# Sequential Changes to a Nanobody Against a Putative LytTR-Family DNA-Binding Protein

The target is a putative LytTR family DNA-binding protein from *Flavihumibacter petaseus*.

Target sequence: MENETIMQIDQIWVRKRGSLIPVPVMAIQYISVVNQHCMIHAGEFTLQVRYNLGTLQEWLPNDVFFRVHRKYVVNAKFVTTLRRNSVNIGEMQFPLSRANRRRLFEVLSQNRIGRRRRKASKPGLGA

Starting nanobody, numbered sequentially along the chain: DVQLVESGGGLVQPGGSLRLSCAASESIAGWNTVAWYRQGPGEQRELVAVILKSGKTEYADSVKGRFTISRDNAKNMVYLLMSNLRPEDTAVYYCNRRFSGPWGQGTQVTVSS

Computed backbone of the complex, before any changes:
Amino acid sequence: MENETIMQIDQIWVRKRGSLIPVPVMAIQYISVVNQHCMIHAGEFTLQVRYNLGTLQEWLPNDVFFRVHRKYVVNAKFVTTLRRNSVNIGEMQFPLSRANRRRLFEVLSQNRIGRRRRKASKPGLGA
Amino acid sequence: DVQLVESGGGLVQPGGSLRLSCAASESIAGWNTVAWYRQGPGEQRELVAVILKSGKTEYADSVKGRFTISRDNAKNMVYLLMSNLRPEDTAVYYCNRRFSGPWGQGTQVTVSS
Repeated sequence: MENETIMQIDQIWVRKRGSLIPVPVMAIQYISVVNQHCMIHAGEFTLQVRYNLGTLQEWLPNDVFFRVHRKYVVNAKFVTTLRRNSVNIGEMQFPLSRANRRRLFEVLSQNRIGRRRRKASKPGLGA
Repeated sequence: DVQLVESGGGLVQPGGSLRLSCAASESIAGWNTVAWYRQGPGEQRELVAVILKSGKTEYADSVKGRFTISRDNAKNMVYLLMSNLRPEDTAVYYCNRRFSGPWGQGTQVTVSS
């Protein structure tokens, strides 16, 4: 780690083989509820935790992590496709309410082609 | 673009106290998390304290029992009360809405006899 500048922002500590292991929050792709268990999905790892989804959500930045469904929270940085009533992280598809779609669209559109035109009076988006 | 402006740092003797302030340019009432970080000379920035929208807090082990984070949503202010300060607490202190944009200038705390 001597040649890396890493800003430690936040970690979730999970128990594995009797040890506490940090999982950086930015590695979390989504969180799901499956059979009444709360599951953190971070790359190829799926980690069960003893917190309910609402409790975990309190610790996560709500401009990055979006509650898209009663059973799902997604990390906007991993979204690959935004559809009318759903959102994808790679092959995984999640149902999406209208209110959450609008919020998620605003975050994703900050990097959309043509977004910078608001600085130069963007057609069709202003009143 | 949200801005958070840190203040209240200074030079203090070991065992002393300081209260840092962080003024937000927008309402923080809806923010799930607000945090204080610090960065010492030649070191990585580290998390010091977090306060949730609910008022729940968490602290780095090195400051537990000595530092207190609070938020005043009505004034759009976040505070860090630091007591029993040690030389190893010397750092630039920053507030941030975790995973939010650019960092501010921070406020320097120097603990020295």

Both the structures and the binding outcomes below are computed from modelled interfaces; none has been measured.

## 1. L52R

The first mutant carries L52R, a change in CDR2 of the starting design, which serves as the first reference. Computed binding goes down sharply, and the reference stays as it is. In the reference, L52 rests against the target's E58 and W59. With R52 the model offers no reliable placement, so no new contacts can be read. A likely reason is that a long, charged side chain is a poor substitute for a compact greasy one beside W59, even with the acidic E58 close by.

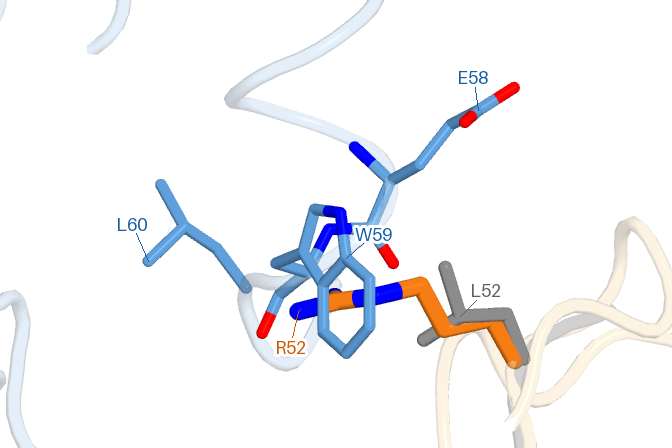
Close-up of L52R laid onto the earlier design's pose, with the old side chain in gray, the new one in orange and target residues E58, W59 and L60 in blue. The close-ups each come from a single predicted structure, whose polar contacts are dashed; the text goes by what most predictions agree on, which may be fewer bonds.

## 2. R98E

This mutant replaces a basic CDR3 residue with an acidic one, R98E. Computed binding drops steeply, and the reference is kept. The side chain of R98 hydrogen-bonds to the backbone of the target's I9; for E98 there is no trustworthy pose to compare. The change reverses the charge in a region where the target has two acidic residues, D10 and D63, so repulsion is a plausible cause.

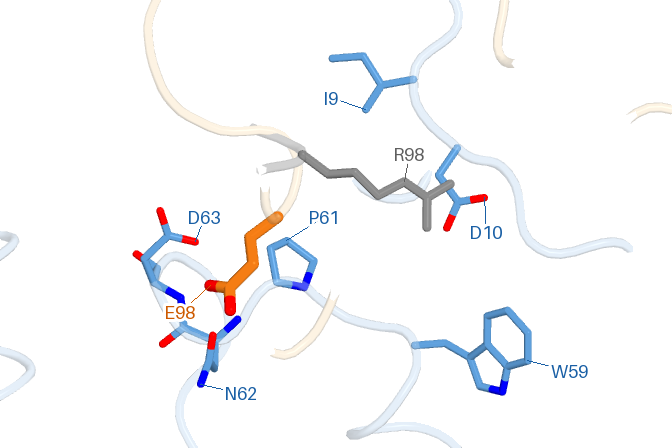
Close-up of R98E laid onto the earlier design's pose, with target residues I9, D10, W59, P61, N62 and D63.

## 3. R97N

The change here is R97N, one position earlier in CDR3. Computed binding again goes down by a large margin, leaving the reference unchanged. R97 hydrogen-bonds to the target's N62 and lies against D63. The model does not place N97 with confidence. Asparagine is shorter and uncharged, which probably makes it a weaker partner for the acidic D63.

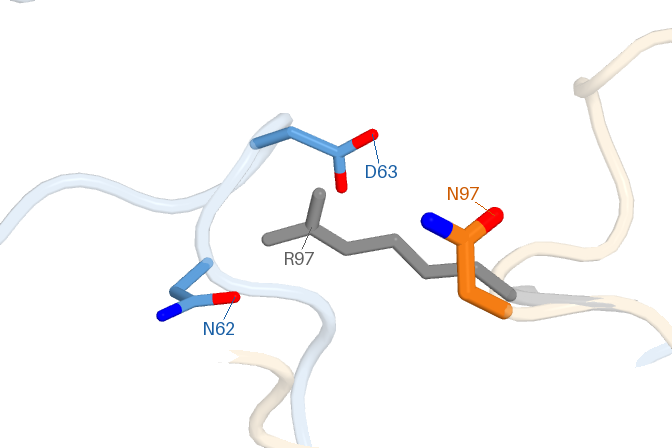
Close-up of R97N laid onto the earlier design's pose, with target residues N62 and D63.

## 4. E58Y

In CDR2, E58Y exchanges an acidic side chain for a large aromatic one. Computed binding goes up plainly, and Y58 becomes part of the reference. The binder's E58 touches only W59 of the target, whereas Y58 meets Q8, I9 and W59. One reading is that a negative charge suits the greasy surface of I9 and W59 badly, so that removing it helps. This mutant alone cannot show whether the tyrosine ring matters as well.

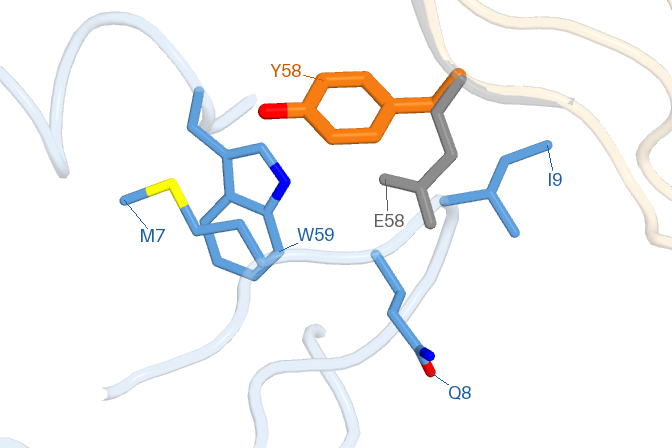
Close-up of E58Y, with the old binder laid onto the new pose and target residues M7, Q8, I9 and W59.

## 5. T33I

T33I, in CDR1, swaps a small polar side chain for a branched, fully nonpolar one. Computed binding goes up plainly once more, and I33 is carried forward. T33 makes only slight contact with the target's E58, W59, L60 and P61. I33 settles firmly against W59 and P61. The added greasy surface is the probable source of the gain, since both of those target residues are largely nonpolar.

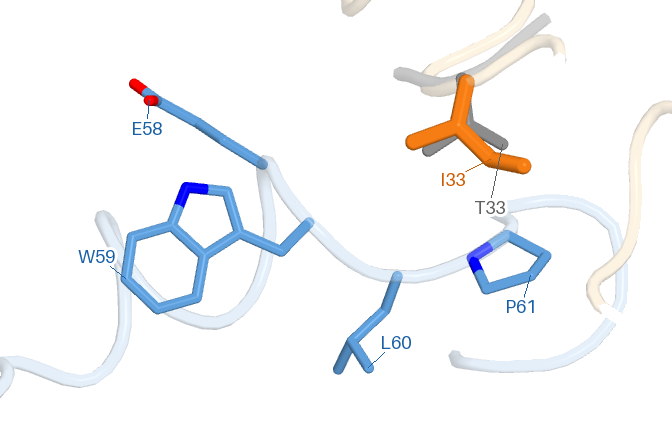
Close-up of T33I, with target residues E58, W59, L60 and P61.

## 6. N32F

The next mutant has N32F, beside the isoleucine just adopted. Computed binding collapses, and the reference stands. N32 is rich in polar contacts: its side chain hydrogen-bonds to the backbone of the target's Q57 and L60 and to N62, while its own backbone also bonds to N62. F32 has no dependable pose. Phenylalanine's side chain cannot form hydrogen bonds of this kind, which likely accounts for much of the loss.

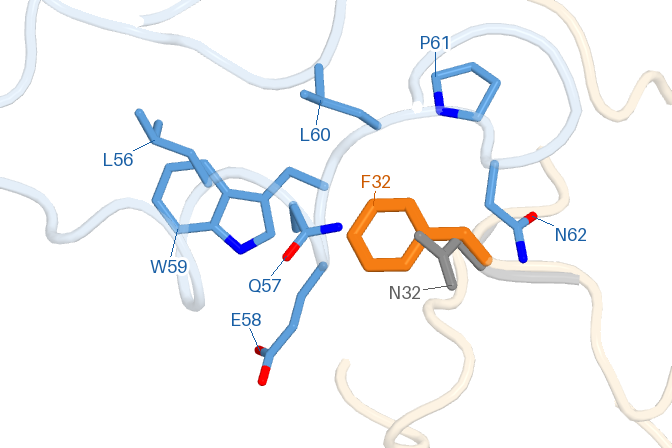
Close-up of N32F laid onto the earlier design's pose, with target residues L56, Q57, E58, W59, L60, P61 and N62.

## 7. I33A

I33A trims the CDR1 isoleucine to a single methyl group. Computed binding falls sharply, so I33 is retained. The isoleucine lies against W59 and P61 of the target, and the model gives no secure position for A33. Alanine is still nonpolar, which suggests that bulk, and not greasiness alone, is needed here.

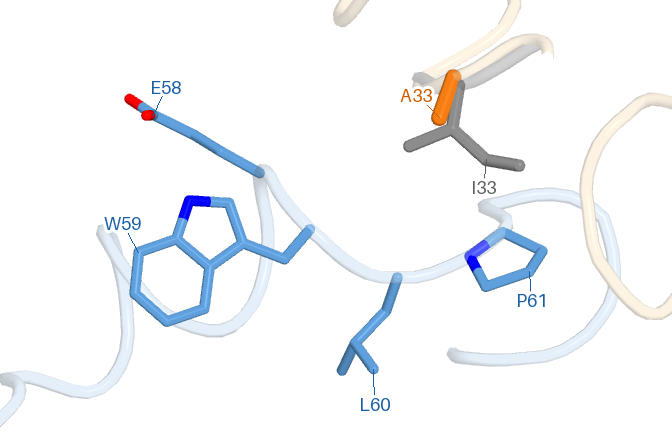
Close-up of I33A laid onto the earlier design's pose, with target residues E58, W59, L60 and P61.

## 8. I33M/R97K

Two changes come together in this mutant, I33M in CDR1 and R97K in CDR3. Computed binding goes down heavily, and neither is kept. In the reference, I33 covers W59 and P61, while R97 hydrogen-bonds to N62 and forms a salt bridge with D63. Neither new residue is placed reliably. Both changes are conservative, one keeping a nonpolar side chain and the other a positive charge, so the contacts do not explain the size of the drop, nor can it be assigned to either change.

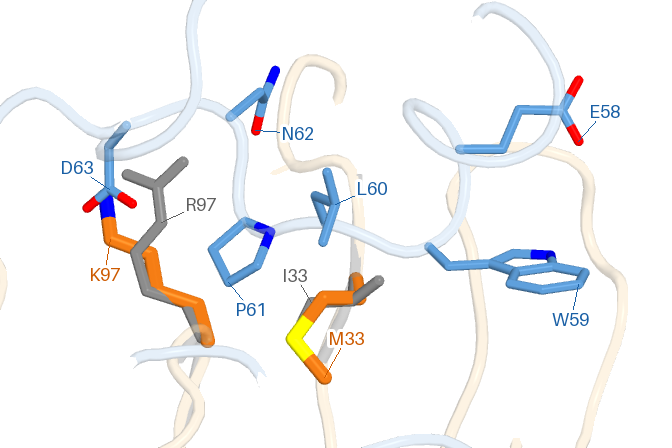
Close-up of R97K and I33M laid onto the earlier design's pose, with target residues E58, W59, L60, P61, N62 and D63.

## 9. I33K/S100N

This mutant pairs I33K with S100N, at the far end of CDR3. Computed binding is far lower, and the reference is untouched. I33 has its usual contacts with W59 and P61, while S100 only grazes the target's M26. No confident placement emerges for K33 or N100. A charged lysine amid nonpolar neighbors is the more obvious liability, though the pairing leaves that unproven.

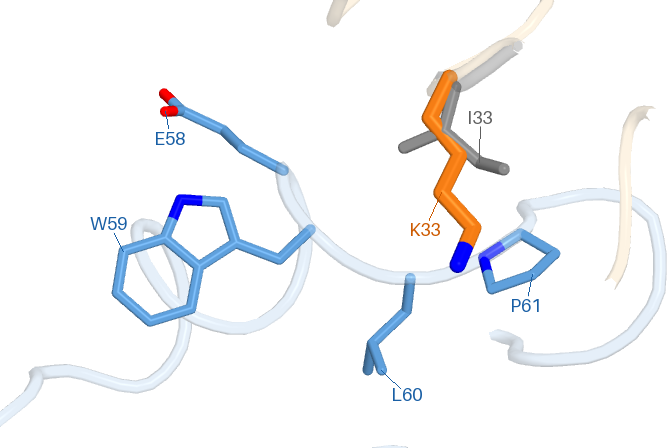
Close-up of I33K laid onto the earlier design's pose, with target residues E58, W59, L60 and P61.

## 10. N32P/Y58I

N32P and Y58I are introduced together, one in CDR1 and one in CDR2. Computed binding goes down sharply, and the reference remains. N32 supplies the hydrogen bonds to Q57, L60 and N62, and Y58 rests against I9. The model settles on no clear pose for P32 or I58. Proline has neither a polar side chain nor a backbone N–H, so it could not reproduce the bonding of N32. The share due to Y58I is unknown.

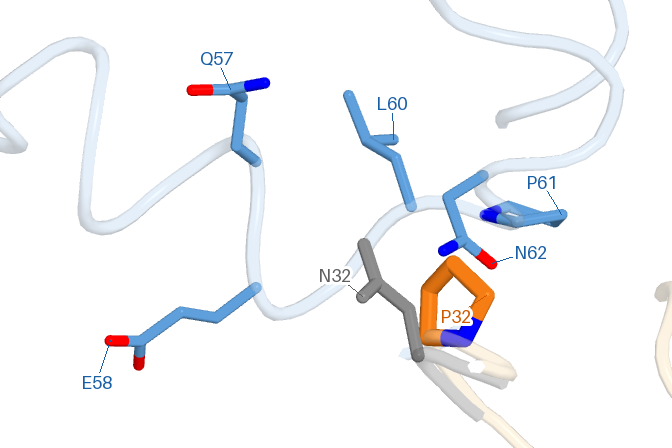
Close-up of N32P laid onto the earlier design's pose, with target residues Q57, E58, L60, P61 and N62.

## 11. R98H/F99Y

Two neighboring CDR3 residues change in this mutant, R98H and F99Y. Computed binding goes up plainly, and both enter the reference. R98 forms a salt bridge with D63 and touches M26, P61 and V64; H98 instead hydrogen-bonds to D63 and lies against D63 and P61. F99 contacts I9, D10, V25 and P61. Y99 gives up V25 but adds a side-chain hydrogen bond to the backbone of W59. Elsewhere, the binder's V50 and K56 now reach W59. The tyrosine hydroxyl offers a polar contact that phenylalanine lacks, a possible contributor, but the two changes are not separated.

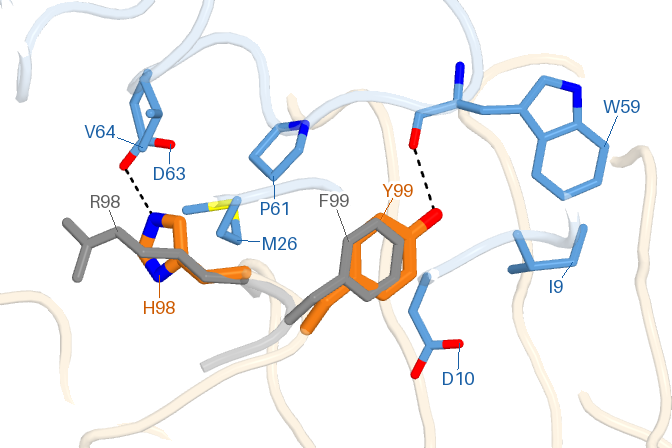
Close-up of F99Y and R98H, with target residues I9, D10, M26, W59, P61, D63 and V64.

## 12. L52W/R97H

L52W in CDR2 is combined with R97H in CDR3. Computed binding goes down sharply, and the reference holds. W52 keeps W59, adds I9 and a side-chain hydrogen bond to the backbone of W59, but loses the target's E58. H97 hardly meets P61 and D63, where R97 has a salt bridge with D63. I33 also loses W59 and P61, and V50 loses W59. The larger tryptophan may disturb its neighbors, though the weakened contact at position 97 could matter equally.

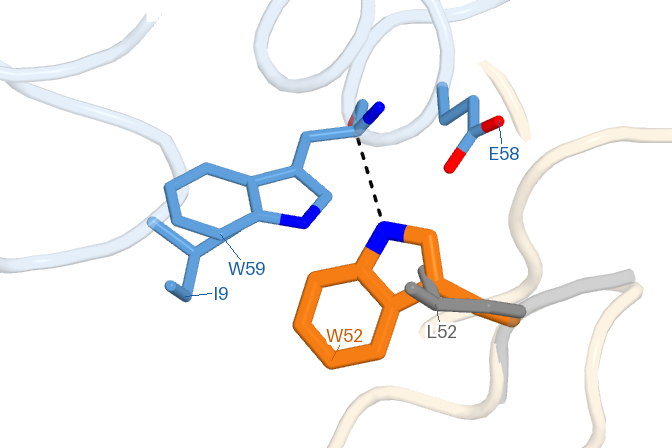
Close-up of L52W, with target residues I9, E58 and W59.

## 13. Y58G

Y58G removes the whole side chain at this CDR2 position. Computed binding is essentially unchanged, and the reference keeps its tyrosine. Y58 rests against I9 and W59, while G58 does little more than graze I9. Losing those contacts at no predicted cost suggests that the ring adds little, and that the earlier gain from E58Y owes more to removing the acid.

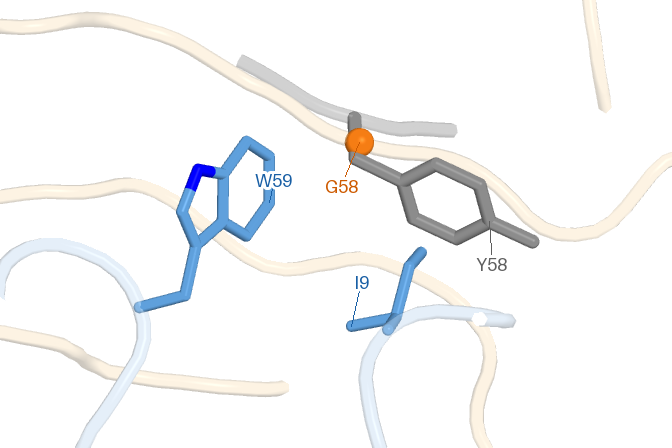
Close-up of Y58G, with target residues I9 and W59.

## 14. N32S/Y99W

This mutant joins N32S in CDR1 to Y99W in CDR3. Computed binding goes down by a wide margin, and neither change is adopted. S32 retains hydrogen bonds to L60 and N62 but not the one to the backbone of Q57. W99 still bonds to the backbone of W59, yet it exchanges I9, D10 and P61 for V25 and W59. The binder's Y37 and L47 lose D10, and K56 loses W59. Tryptophan's greater size may upset the packing, but the effects of the two changes cannot be divided.

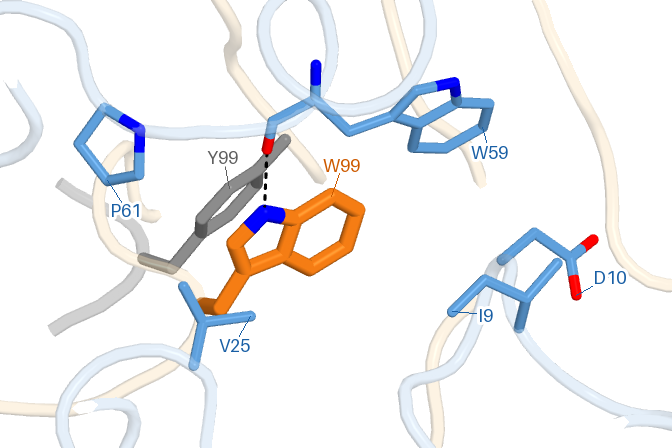
Close-up of Y99W, with target residues I9, D10, V25, W59 and P61.

## 15. Y58V/Y99F

Y58V and Y99F each take away a tyrosine. Computed binding goes down plainly, though less than in the steepest drops, and the reference stays. V58 preserves the contacts with I9 and W59. F99 keeps D10 and P61 but loses I9 and the hydrogen bond to the backbone of W59. V50 also loses W59, and L52 loses the target's E58. The missing hydroxyl at position 99 is a reasonable suspect, not an isolated cause.

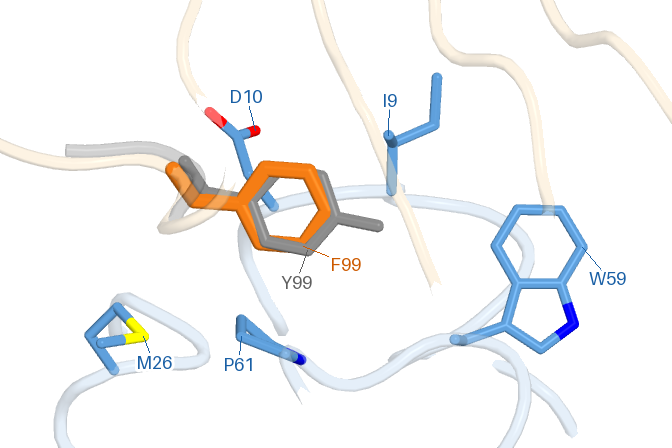
Close-up of Y99F, with target residues I9, D10, M26, W59 and P61.

## 16. Y99K

Here Y99K stands alone, replacing the aromatic ring with a flexible, positively charged chain. Computed binding goes down sharply, and Y99 is kept. K99 touches only D10; the contacts with I9 and P61 and the bond to W59 are gone. L47 loses D10, while V50 and K56 lose W59. New contacts from I33 to I9, Y58 to Q8 and H98 to M26 do not compensate. Even with an acidic neighbor, lysine's charge seems unable to replace an aromatic ring in this largely nonpolar spot.

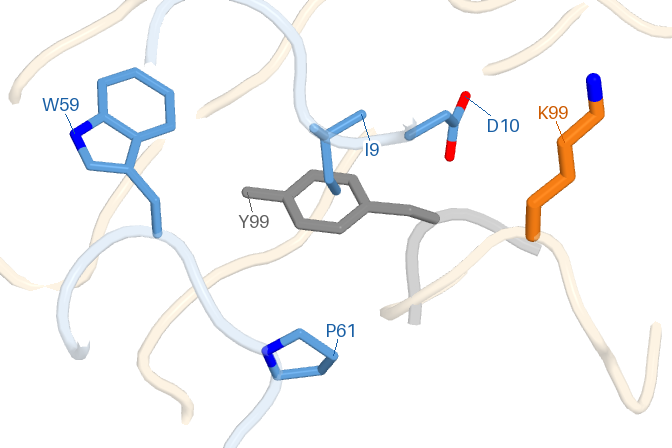
Close-up of Y99K, with target residues I9, D10, W59 and P61.

## 17. Y58R

Y58R puts a long basic side chain in CDR2. Computed binding stays about level, and the reference is not replaced. R58 makes the same contacts as Y58, with I9 and W59, and Y99 additionally reaches V25. Arginine's long carbon chain can plausibly cover a nonpolar surface, which fits the lack of any predicted penalty.

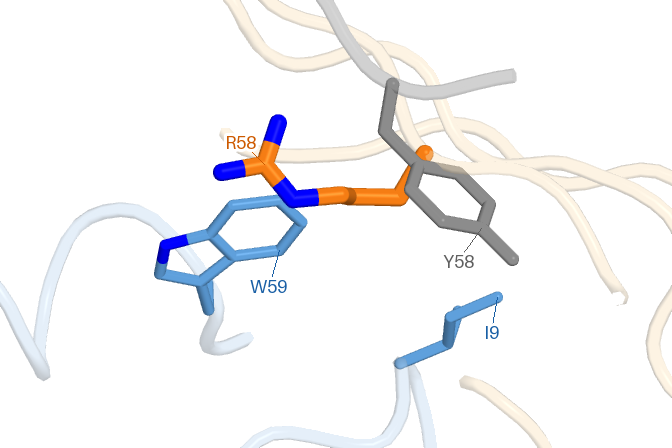
Close-up of Y58R, with target residues I9 and W59.

## Resulting design

The best design overall is the reference set by R98H/F99Y. It carries T33I, E58Y, R98H and F99Y, and its computed binding is far above that of the starting nanobody.

Best design: DVQLVESGGGLVQPGGSLRLSCAASESIAGWNIVAWYRQGPGEQRELVAVILKSGKTYYADSVKGRFTISRDNAKNMVYLLMSNLRPEDTAVYYCNRHYSGPWGQGTQVTVSS

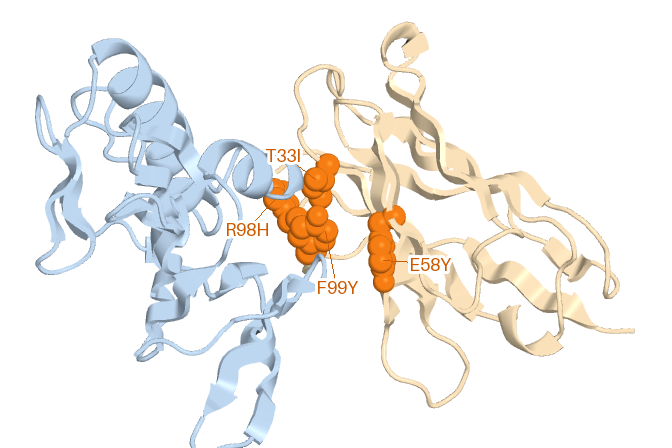
The whole final complex, with the target in pale blue, the binder in pale orange and the side chains that differ from the start as orange spheres.

## What this target wants from a binder

The predictions favor a binder that surrounds the target's W59 with mostly nonpolar side chains while satisfying the polar loop beside it. Position 33 favors a bulky, branched nonpolar residue: isoleucine improves on threonine, and alanine fails badly. Methionine and lysine also appear in poor mutants, but only alongside other changes. Position 52 favors leucine over arginine; tryptophan fares badly too, though paired with R97H.

Position 32 favors asparagine, whose hydrogen bonds reach Q57, L60 and N62. Phenylalanine is clearly disfavored there, while the evidence against proline and serine is shared with other changes. Position 97 favors arginine facing D63. Asparagine is predicted to be much worse, and lysine and histidine are doubtful because neither was tried alone.

At position 98, an acid is strongly disfavored near D10 and D63, whereas histidine works in combination with Y99. Position 99 favors an aromatic residue, with tyrosine the best supported; lysine is poor by itself, and the cases against phenylalanine and tryptophan rest on paired changes. Position 58 is the tolerant one: tyrosine, glycine and arginine are predicted to perform alike, and the original glutamate is the residue to avoid.